# Reshaping a minibinder against a (2Fe-2S) ferredoxin domain

A phenylalanine on a strand of the target, a (2Fe-2S) ferredoxin domain-containing protein from Bacillota, lay at the heart of this binding site. Around it were a loop rich in glycine and cysteine, a second strand, and helices bearing arginine and lysine.

Target sequence: MSNRPFRISIRFCGGCNPRIDRRRIAAEMKDCLVKSGYVVIYNSLNADFIIYLSGCTANCARRYSGSSTPAAVIAANTLDAVVVAEEQLGMQAIKKVRDSIGKLEKPLSS

Starting minibinder, 77 residues: HKFRVVELDEKANELLVNYDNYQLLVGWDKRKGTLNLLIFRDEEFLEEIYIPAPKSIRKVSDLIPFARRVIIRYANQ

Here is the predicted structure of the unmutated complex.
């Protein structure tokens, strides 16, 4: 695990008309994450962390509740149900990725 | 050339399919009668399109032939 790049999935939710520019936000997150050395893929549940990116407040309960993979949920102008300015959504999601990967990679040294 | 259904979720009204190096995510808004189509090639997000749902669709699995036609058409452009 520590000898391979961490895999971050950006997973889109289909649904209602988006209230945010999902394509732009996804591109910004991908650029930042790739520069940080992560592998970024789209729509896979086979990853070390999942950023869900939906355009409205609807949430796919199956996707979120059915996976134990660490996640950040962008839904309209919220991150994990907390209102966030649209221009900060990507960076706040990335912060959660970095915090979670620290815990996954090496929580304790023996 | 291989078409595959990757995920089908009747509760979420969503369908994810692959064909070659393309992905198509279909979201179905039953109340509006619309589909949201997100098209990806490799690791690129190409487009997001909103269209009327075909009149024959009653459940997400009914979308499979439609999704197959759409993604193959993209791959052959």
């Amino acid at each position: 695990m520590s000898n391979r790049p961490f895999r971050i999935s950006i997973r889109f939710c289909g649904g209602c008309n988006p209230r945010i520019d999902r394509r732009r936000i996804a591109a910004e997150m991908k650029d930042c994450l790739v520069k940080s050395g992560y592998v970024v893929i789209y729509n896979s549940l086979n990853a070390d962390f999942i950023i869900y990116l939906s355009g409205c407040t609807a949430n796919c309960a199956r996707r979120y509740s059915g996976s134990s993979t660490p996640a950040a949920v962008i839904a309209a102008n919220t991150l994990d149900a907390v209102v966030v300015a649209e221009e900060q959504l990507g960076m706040q999601a990335i912060k959660k990725v970095r915090d979670s990967i620290g815990k996954l990679e090496k929580p304790l040294s023996s | 050339h291989k078409f595959r259904v990757v995920e089908l979720d009747e509760k979420a009204n969503e369908l994810l399919v692959n064909y070659d190096n393309y992905q198509l995510l279909v979201g179905w808004d039953k109340r509006k009668g619309t589909l949201n189509l997100l098209i990806f090639r490799d690791e690129e997000f190409l487009e997001e399109i909103y269209i009327p749902a075909p009149k024959s669709i009653r459940k997400v699995s009914d979308l499979i032939p439609f999704a197959r036609r759409v993604i193959i058409r993209y791959a052959n452009q």

In the starting complex, binder residues Leu25, Leu38, Phe40 and Phe45 gathered around that phenylalanine, target Phe12. The binder's Glu7 and Glu48 formed salt bridges with target Arg11 and Arg22, respectively.

Each step mutated the best design so far, called the current lead, and was judged against it. All structures and outcomes here were predicted by computation, and none was measured in an experiment.

## Step 1: Glu14→Arg and Phe40→Met

By the model's reckoning, the variant with Glu14→Arg and Phe40→Met bound about as well as the current lead, which stayed in place. On binder strand 2, Glu14 had rested against target Cys13 and Gly14 and hydrogen-bonded to the Gly14 backbone. Arginine bonded to the backbone of target Phe12 instead, while bringing its positive charge near target Arg11.

On strand 4, methionine kept the phenylalanine's contacts with target Phe12 and Tyr42 but lost target Asn43. Binder Glu43 also gained a hydrogen bond from its backbone to target Tyr42, so gains and losses may have balanced.

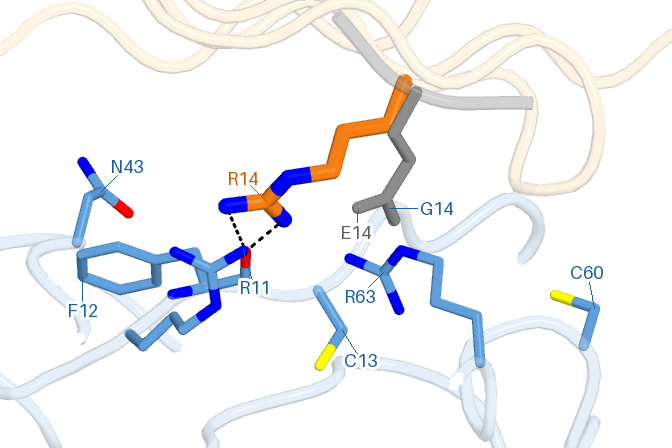
Glu14→Arg near target Arg11, Phe12, Cys13 and Gly14, with the old side chain in gray, the new one in orange and target residues in blue. Each close-up shows one of several predicted models, with close polar atoms joined by dashes; the text follows the consensus of the predictions, so the two can differ.

## Step 2: Glu43→Arg

For Glu43→Arg, the model indicated impaired binding, and the mutation was dropped. From a binder loop, Glu43 had leaned on target Ile41 and hydrogen-bonded to the backbone of target Tyr42. Arginine lost both contacts, keeping only the bond from its own backbone to target Lys30. A new salt bridge between binder Glu14 and target Arg11 apparently could not compensate for a long, positive side chain that fitted this strand poorly.

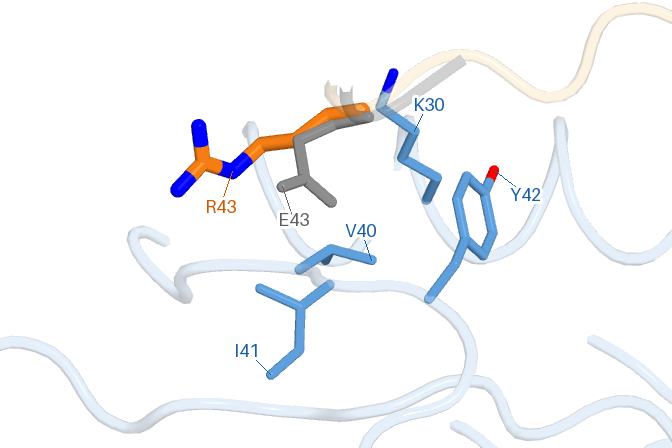
Glu43→Arg beside target Lys30, Val40, Ile41 and Tyr42.

## Step 3: Lys32→Ser

The Lys32→Ser variant had a predicted affinity similar to that of the current lead and was not adopted. The lysine, in a binder loop, had only grazed target Asn17, and serine made no lasting contact. There was probably little to lose by shortening so peripheral a side chain.

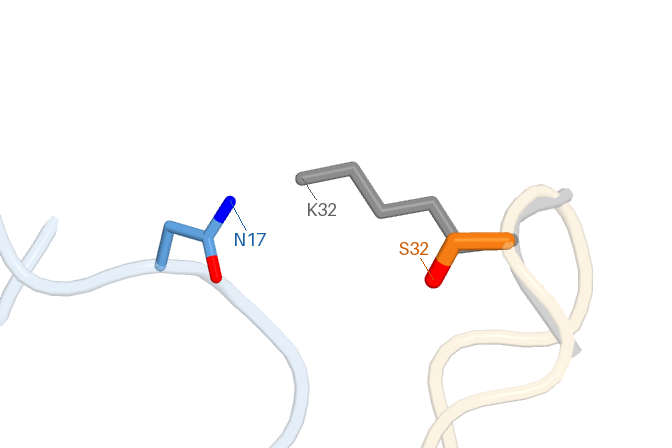
Lys32→Ser near target Asn17.

## Step 4: Lys32→Leu and Leu46→Met

On this prediction, Lys32→Leu with Leu46→Met would make binding little different, so neither was kept. Like serine before it, leucine at binder position 32 found no stable partner. On strand 5, Leu46 had hydrogen-bonded through its backbone to target Arg23, whereas methionine merely brushed that residue. The contacts did not explain why losing the bond cost so little.

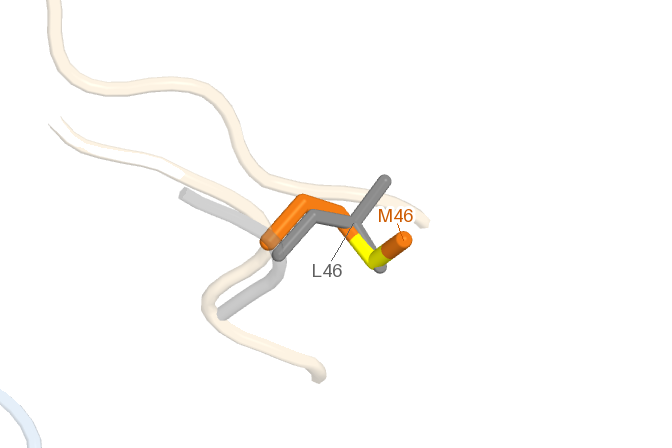
Leu46→Met, with no target residue close enough to be drawn.

## Step 5: Leu16→Asn and Gln23→Ser

After Leu16→Asn and Gln23→Ser, modelled binding deteriorated, and the pair was discarded. Binder position 16, on strand 2, made only glancing contact with target Asn43 in either form. On strand 3, Gln23 had hydrogen-bonded to the backbone of target Tyr42, while serine made no consistent contact. Serine was plausibly too short to span the gap, although removing a hydrophobic leucine from a strand could also have contributed.

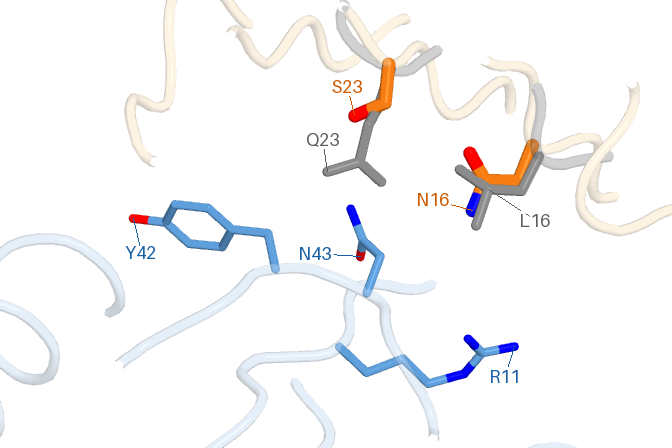
Gln23→Ser and Leu16→Asn with target Arg11, Tyr42 and Asn43.

## Step 6: Glu43→Asn

The model suggested that Glu43→Asn enhanced recognition of the target, and this variant became the current lead. The loop residue kept its hydrogen bonds to target Lys30 and the Tyr42 backbone, gave up its packing against target Ile41, and added a bond to the backbone of target Val40. Next door, binder Glu44 gained a salt bridge with target Lys30.

An amide can both donate and accept hydrogen bonds, whereas a charged carboxylate only accepts them. That probably helped asparagine match the exposed backbone of the target strand.

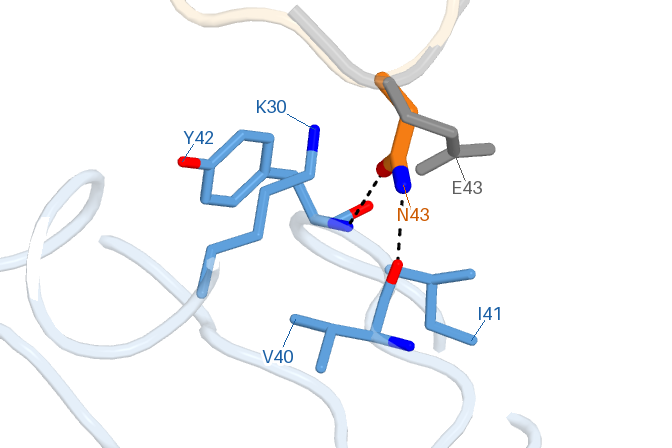
Glu43→Asn alongside target Lys30, Val40, Ile41 and Tyr42.

## Step 7: Glu7→Arg and Glu14→Arg

The model rated the variant carrying Glu7→Arg and Glu14→Arg a far weaker binder than the current lead, and it was set aside. On binder strand 1, the salt bridge from Glu7 to target Arg11 gave way to two positive charges in close company, though the new arginine did lie against target Leu45.

Binder Glu14, which in the current lead also paired with target Arg63, exchanged that bridge and its hold on target Cys13 and Gly14 for an arginine resting on target Tyr64. Binder Leu25 lost target Cys13 as well. Two charge reversals were probably too much for this arginine-rich surface.

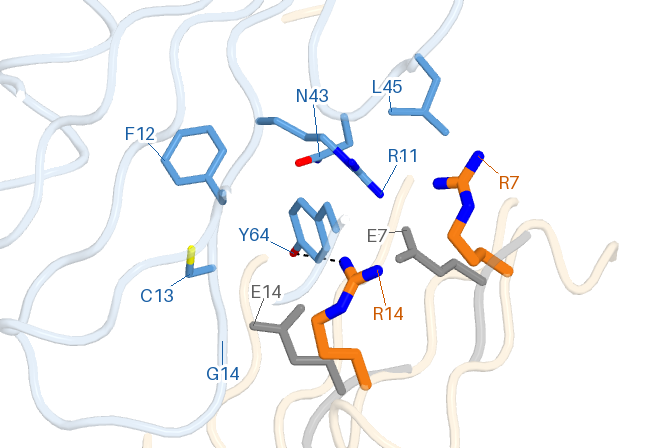
Glu14→Arg and Glu7→Arg among target Arg11, Cys13, Gly14, Leu45 and Tyr64.

## Step 8: Glu14→Leu and Phe45→His

The computed result for Glu14→Leu with Phe45→His was severely impaired binding, and neither went forward. Leucine, which has no polar side-chain group, lost the bonds to target Gly14 and Arg63 and only skimmed target Arg11, Phe12 and Gly14. On strand 5, histidine still met target Phe12 and Arg23, but lacked the phenylalanine's contact with target Tyr42 and its backbone bond to Arg23.

The binder shifted on the target, and its Leu25 parted from target Cys13. Lost polar anchoring may have allowed the shift, but either mutation could have been responsible.

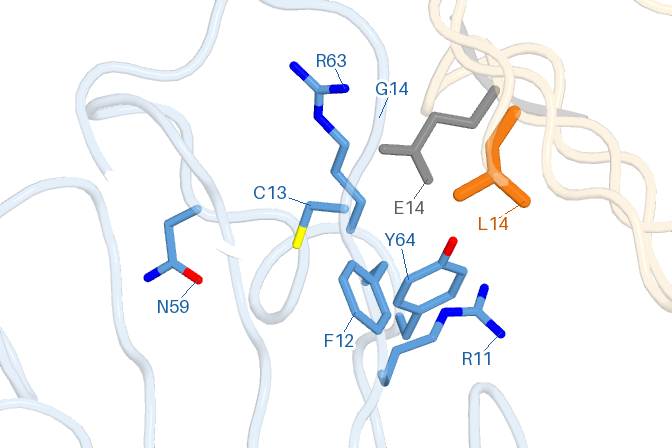
Glu14→Leu near target Arg11, Phe12, Cys13, Gly14 and Arg63.

## Step 9: Glu14→Gln and Leu46→Ile

With Glu14→Gln and Leu46→Ile, predicted affinity was higher, and both joined Asn43 in the current lead. Glutamine preserved the contact with target Cys13 and the bond to the Gly14 backbone, while giving up packing on Gly14 and the salt bridge to target Arg63. Isoleucine retained the backbone bond to target Arg23.

No new contact accounted for the gain. Isoleucine's branched side chain generally favors strands and may have steadied strand 5, but neither mutation was tried alone on this lead.

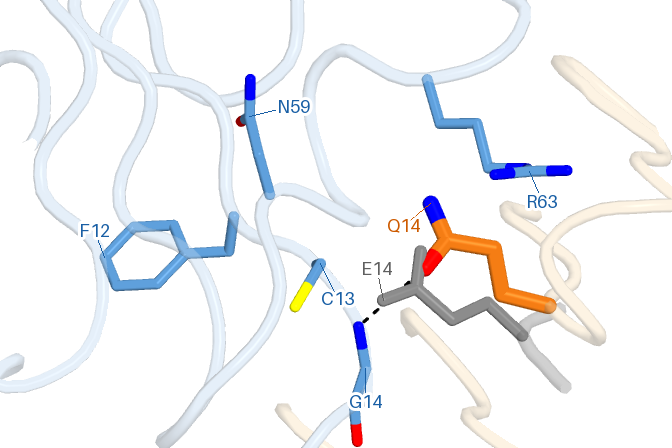
Glu14→Gln with target Phe12, Cys13, Gly14, Asn59 and Arg63.

## Step 10: Phe40→Gln and Glu44→Trp

According to the prediction, Phe40→Gln and Glu44→Trp would make binding much weaker, so the current lead stood. Binder Phe40 had nestled against target Phe12, Tyr42 and Asn43, and Glu44, on strand 5, had paired with target Lys30. The model could not place the variant reliably, leaving its contacts unknown. Removing an aromatic ring and a complementary charge together was a plausible cause.

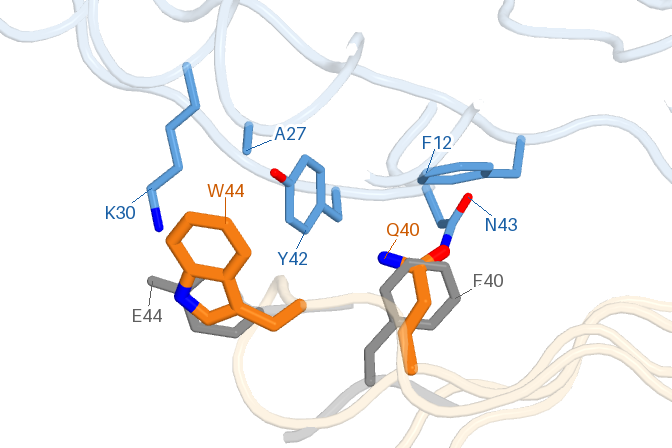
Phe40→Gln and Glu44→Trp with target Phe12, Lys30, Tyr42 and Asn43.

## Step 11: Gln14→Glu and Asn43→Glu

Predicted binding declined after Gln14→Glu and Asn43→Glu restored two starting residues, so the amides were retained. At binder position 14, either side chain touched target Cys13 and bonded to the Gly14 backbone. At position 43, glutamate kept the backbone bond to target Lys30 but lost the bonds to target Val40 and Tyr42. This pointed to the loop as the likelier source of the decline, in agreement with step 6.

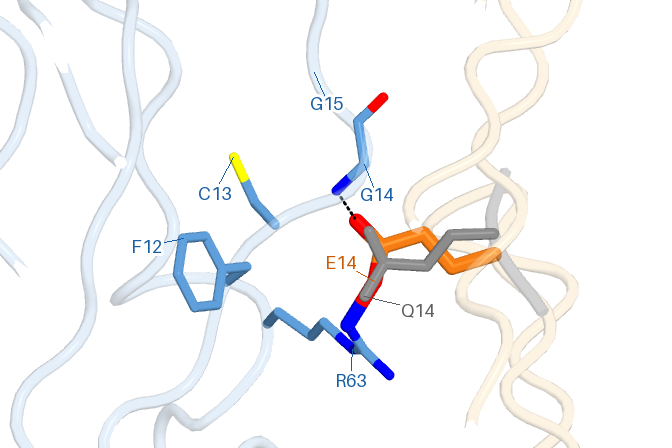
Gln14→Glu beside target Phe12, Cys13, Gly14, Gly15 and Arg63.

## Step 12: Leu25→Met

The model suggested that Leu25→Met had little effect on recognition, and leucine stayed. From binder strand 3, it had sat against target Phe12, Cys13 and Gly14. Methionine touched these and target Asn43 only lightly. Close packing here therefore seemed dispensable, at least with another hydrophobic residue in place.

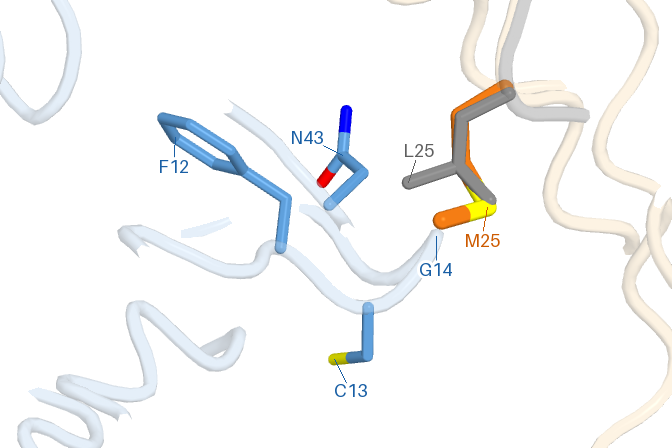
Leu25→Met facing target Phe12, Cys13, Gly14 and Asn43.

## Step 13: Glu7→Lys and Glu44→Phe

By the model's estimate, the variant with Glu7→Lys and Glu44→Phe was a far weaker binder than the current lead, and it was rejected. The two glutamates had formed salt bridges with target Arg11 and Lys30, respectively, and neither replacement could supply a negative charge. No dependable bound arrangement emerged. Together with steps 7 and 10, this suggested that the acids mattered, although neither was ever changed alone.

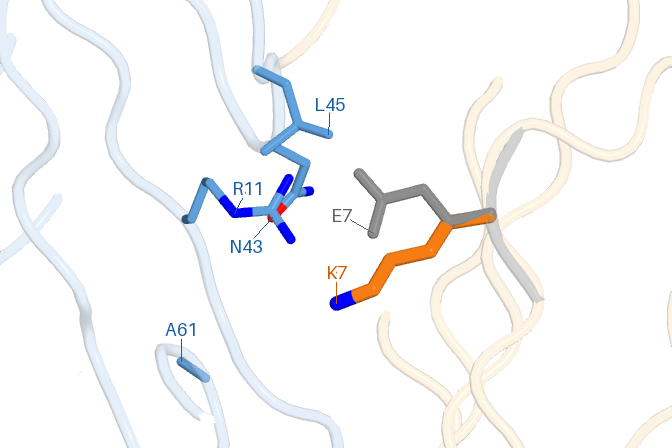
Glu7→Lys, with the variant laid onto the earlier design's pose, near target Arg11, Asn43, Leu45 and Ala61.

## Step 14: Leu38→Lys and Glu44→Pro

For Leu38→Lys with Glu44→Pro, the model reported greatly impaired binding, and the current lead was unchanged. Leu38, on binder strand 4, had pressed against target Phe12, while Glu44 had bridged to target Lys30. The variant's position was too uncertain to assign contacts. Lysine would put a charge in a hydrophobic cluster, and proline would remove the salt bridge and could distort strand 5, so either might have done the damage.

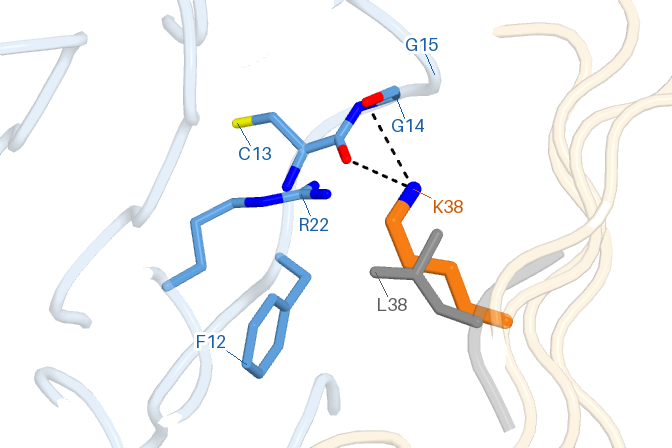
Leu38→Lys near target Phe12, Cys13, Gly14, Gly15 and Arg22.

## Step 15: Asn43→Gln

The Asn43→Gln variant had lower computed affinity than the current lead, so asparagine remained. Glutamine kept the bonds to target Lys30 and Tyr42 and settled against target Ile41, but lost the bond to the target Val40 backbone. Because the two amides differ by just one methylene group, the result implied that length mattered in this loop as well as chemistry.

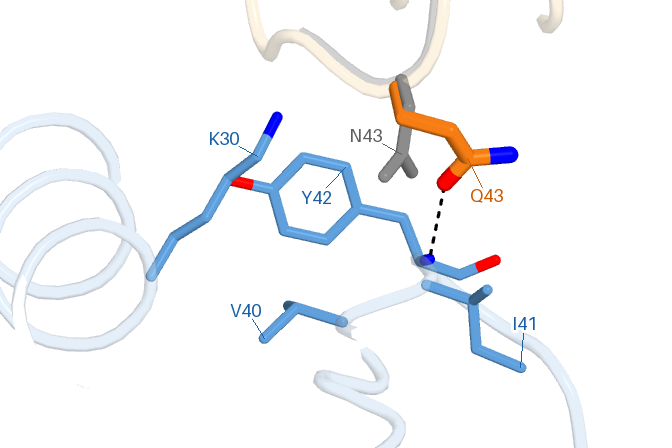
Asn43→Gln next to target Lys30, Val40, Ile41 and Tyr42.

## Step 16: Phe45→Val and Glu48→Asp

On this prediction, Phe45→Val and Glu48→Asp would leave binding much the same, and they were not carried forward. Both smaller strand 5 residues kept their partners. Valine met target Phe12 and Arg23, adding a backbone bond to the latter, and aspartate still bridged to target Arg22.

Elsewhere, binder Lys32 and Asn43 gained packing against target Asn17 and Tyr42, respectively, and binder Asn36 moved its hydrogen bond from target Gly14 to Arg22. Binder Leu25 lost target Gly14, and binder Phe40 lost target Asn43. These small exchanges may have cancelled out.

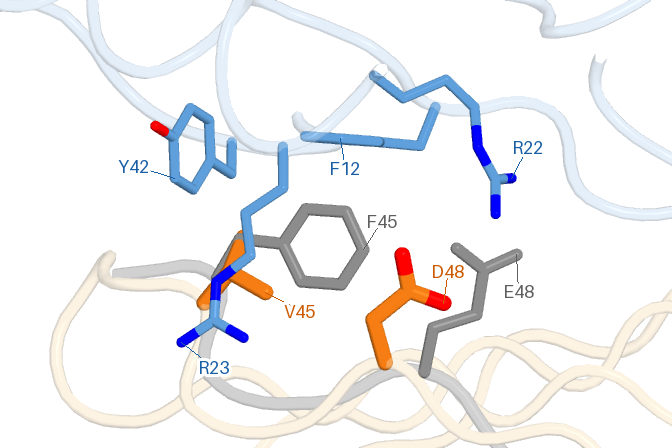
Phe45→Val and Glu48→Asp with target Phe12, Arg22, Arg23 and Tyr42.

## Step 17: Asn36→Glu and Leu38→Met

Modelled binding improved after Asn36→Glu and Leu38→Met, and both strand 4 mutations entered the current lead. Asn36 had touched target Gly14 and bonded to its backbone. Glutamate bonded to the backbone of target Gly15 instead and formed a salt bridge with target Arg22. Methionine preserved leucine's contact with target Phe12.

Binder Val6 gained contact with target Leu45, while binder Leu25 lost target Cys13 and Gly14. The added charge pair was an appealing explanation, but its contribution could not be separated from methionine's.

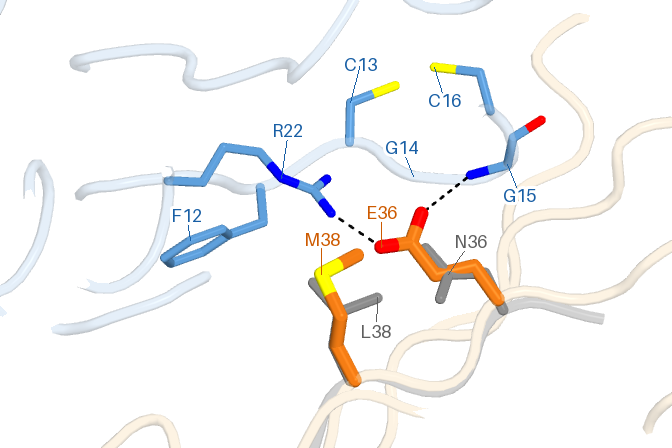
Asn36→Glu and Leu38→Met beside target Phe12, Gly14, Gly15 and Arg22.

## The resulting design

The step 17 variant was the best overall and was predicted to bind far better than the starting design, with a confidently modelled interface. It carried Glu14→Gln, Asn36→Glu, Leu38→Met, Glu43→Asn and Leu46→Ile.

Final sequence: HKFRVVELDEKANQLLVNYDNYQLLVGWDKRKGTLELMIFRDNEFIEEIYIPAPKSIRKVSDLIPFARRVIIRYANQ

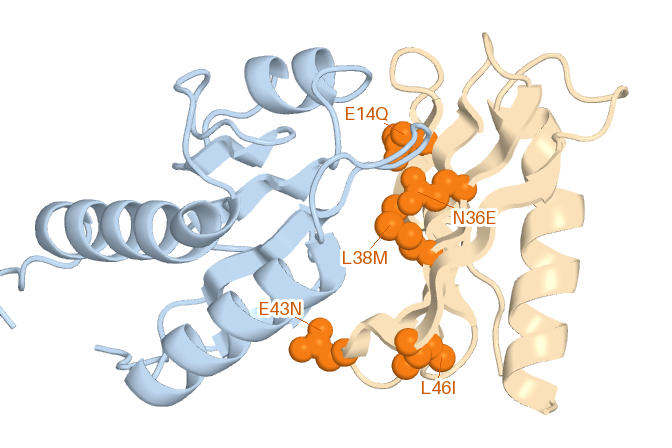
The whole final complex, with the target in pale blue, the binder in pale orange and the side chains that differ from the start as orange spheres.

## What this target wants from a binder

The predictions favored a hydrophobic cluster around target Phe12, supplied by binder positions 25, 38, 40 and 45. Its exact makeup seemed flexible, since variants with methionine at 25, 38 or 40, or valine at 45, held their own. Those with Lys38, Gln40 or His45 fared far worse, though each carried a second mutation.

Around that cluster, they favored binder acids facing the target's positive residues: Glu7 toward Arg11 and Arg63, Glu36 and either acid at 48 toward Arg22, and Glu44 toward Lys30. They also favored side chains able to hydrogen-bond to the target's backbone. The clearest case was binder Asn43, which reached target Val40 and Tyr42 and outperformed both glutamate and glutamine. Binder Gln14 served the target's glycine-rich loop and arrived together with Ile46, whose backbone held target Arg23. Binder Gln23 ended up bonded to target Asn43.

The predictions argued against putting positive charge at binder positions 7 or 43, removing the acid at 44, or introducing polar groups into the hydrophobic cluster. Leucine at 14 and serine at 23 also looked unpromising. Among these warnings, only the one for position 43 rested on a single mutation, and the others were inferred from pairs.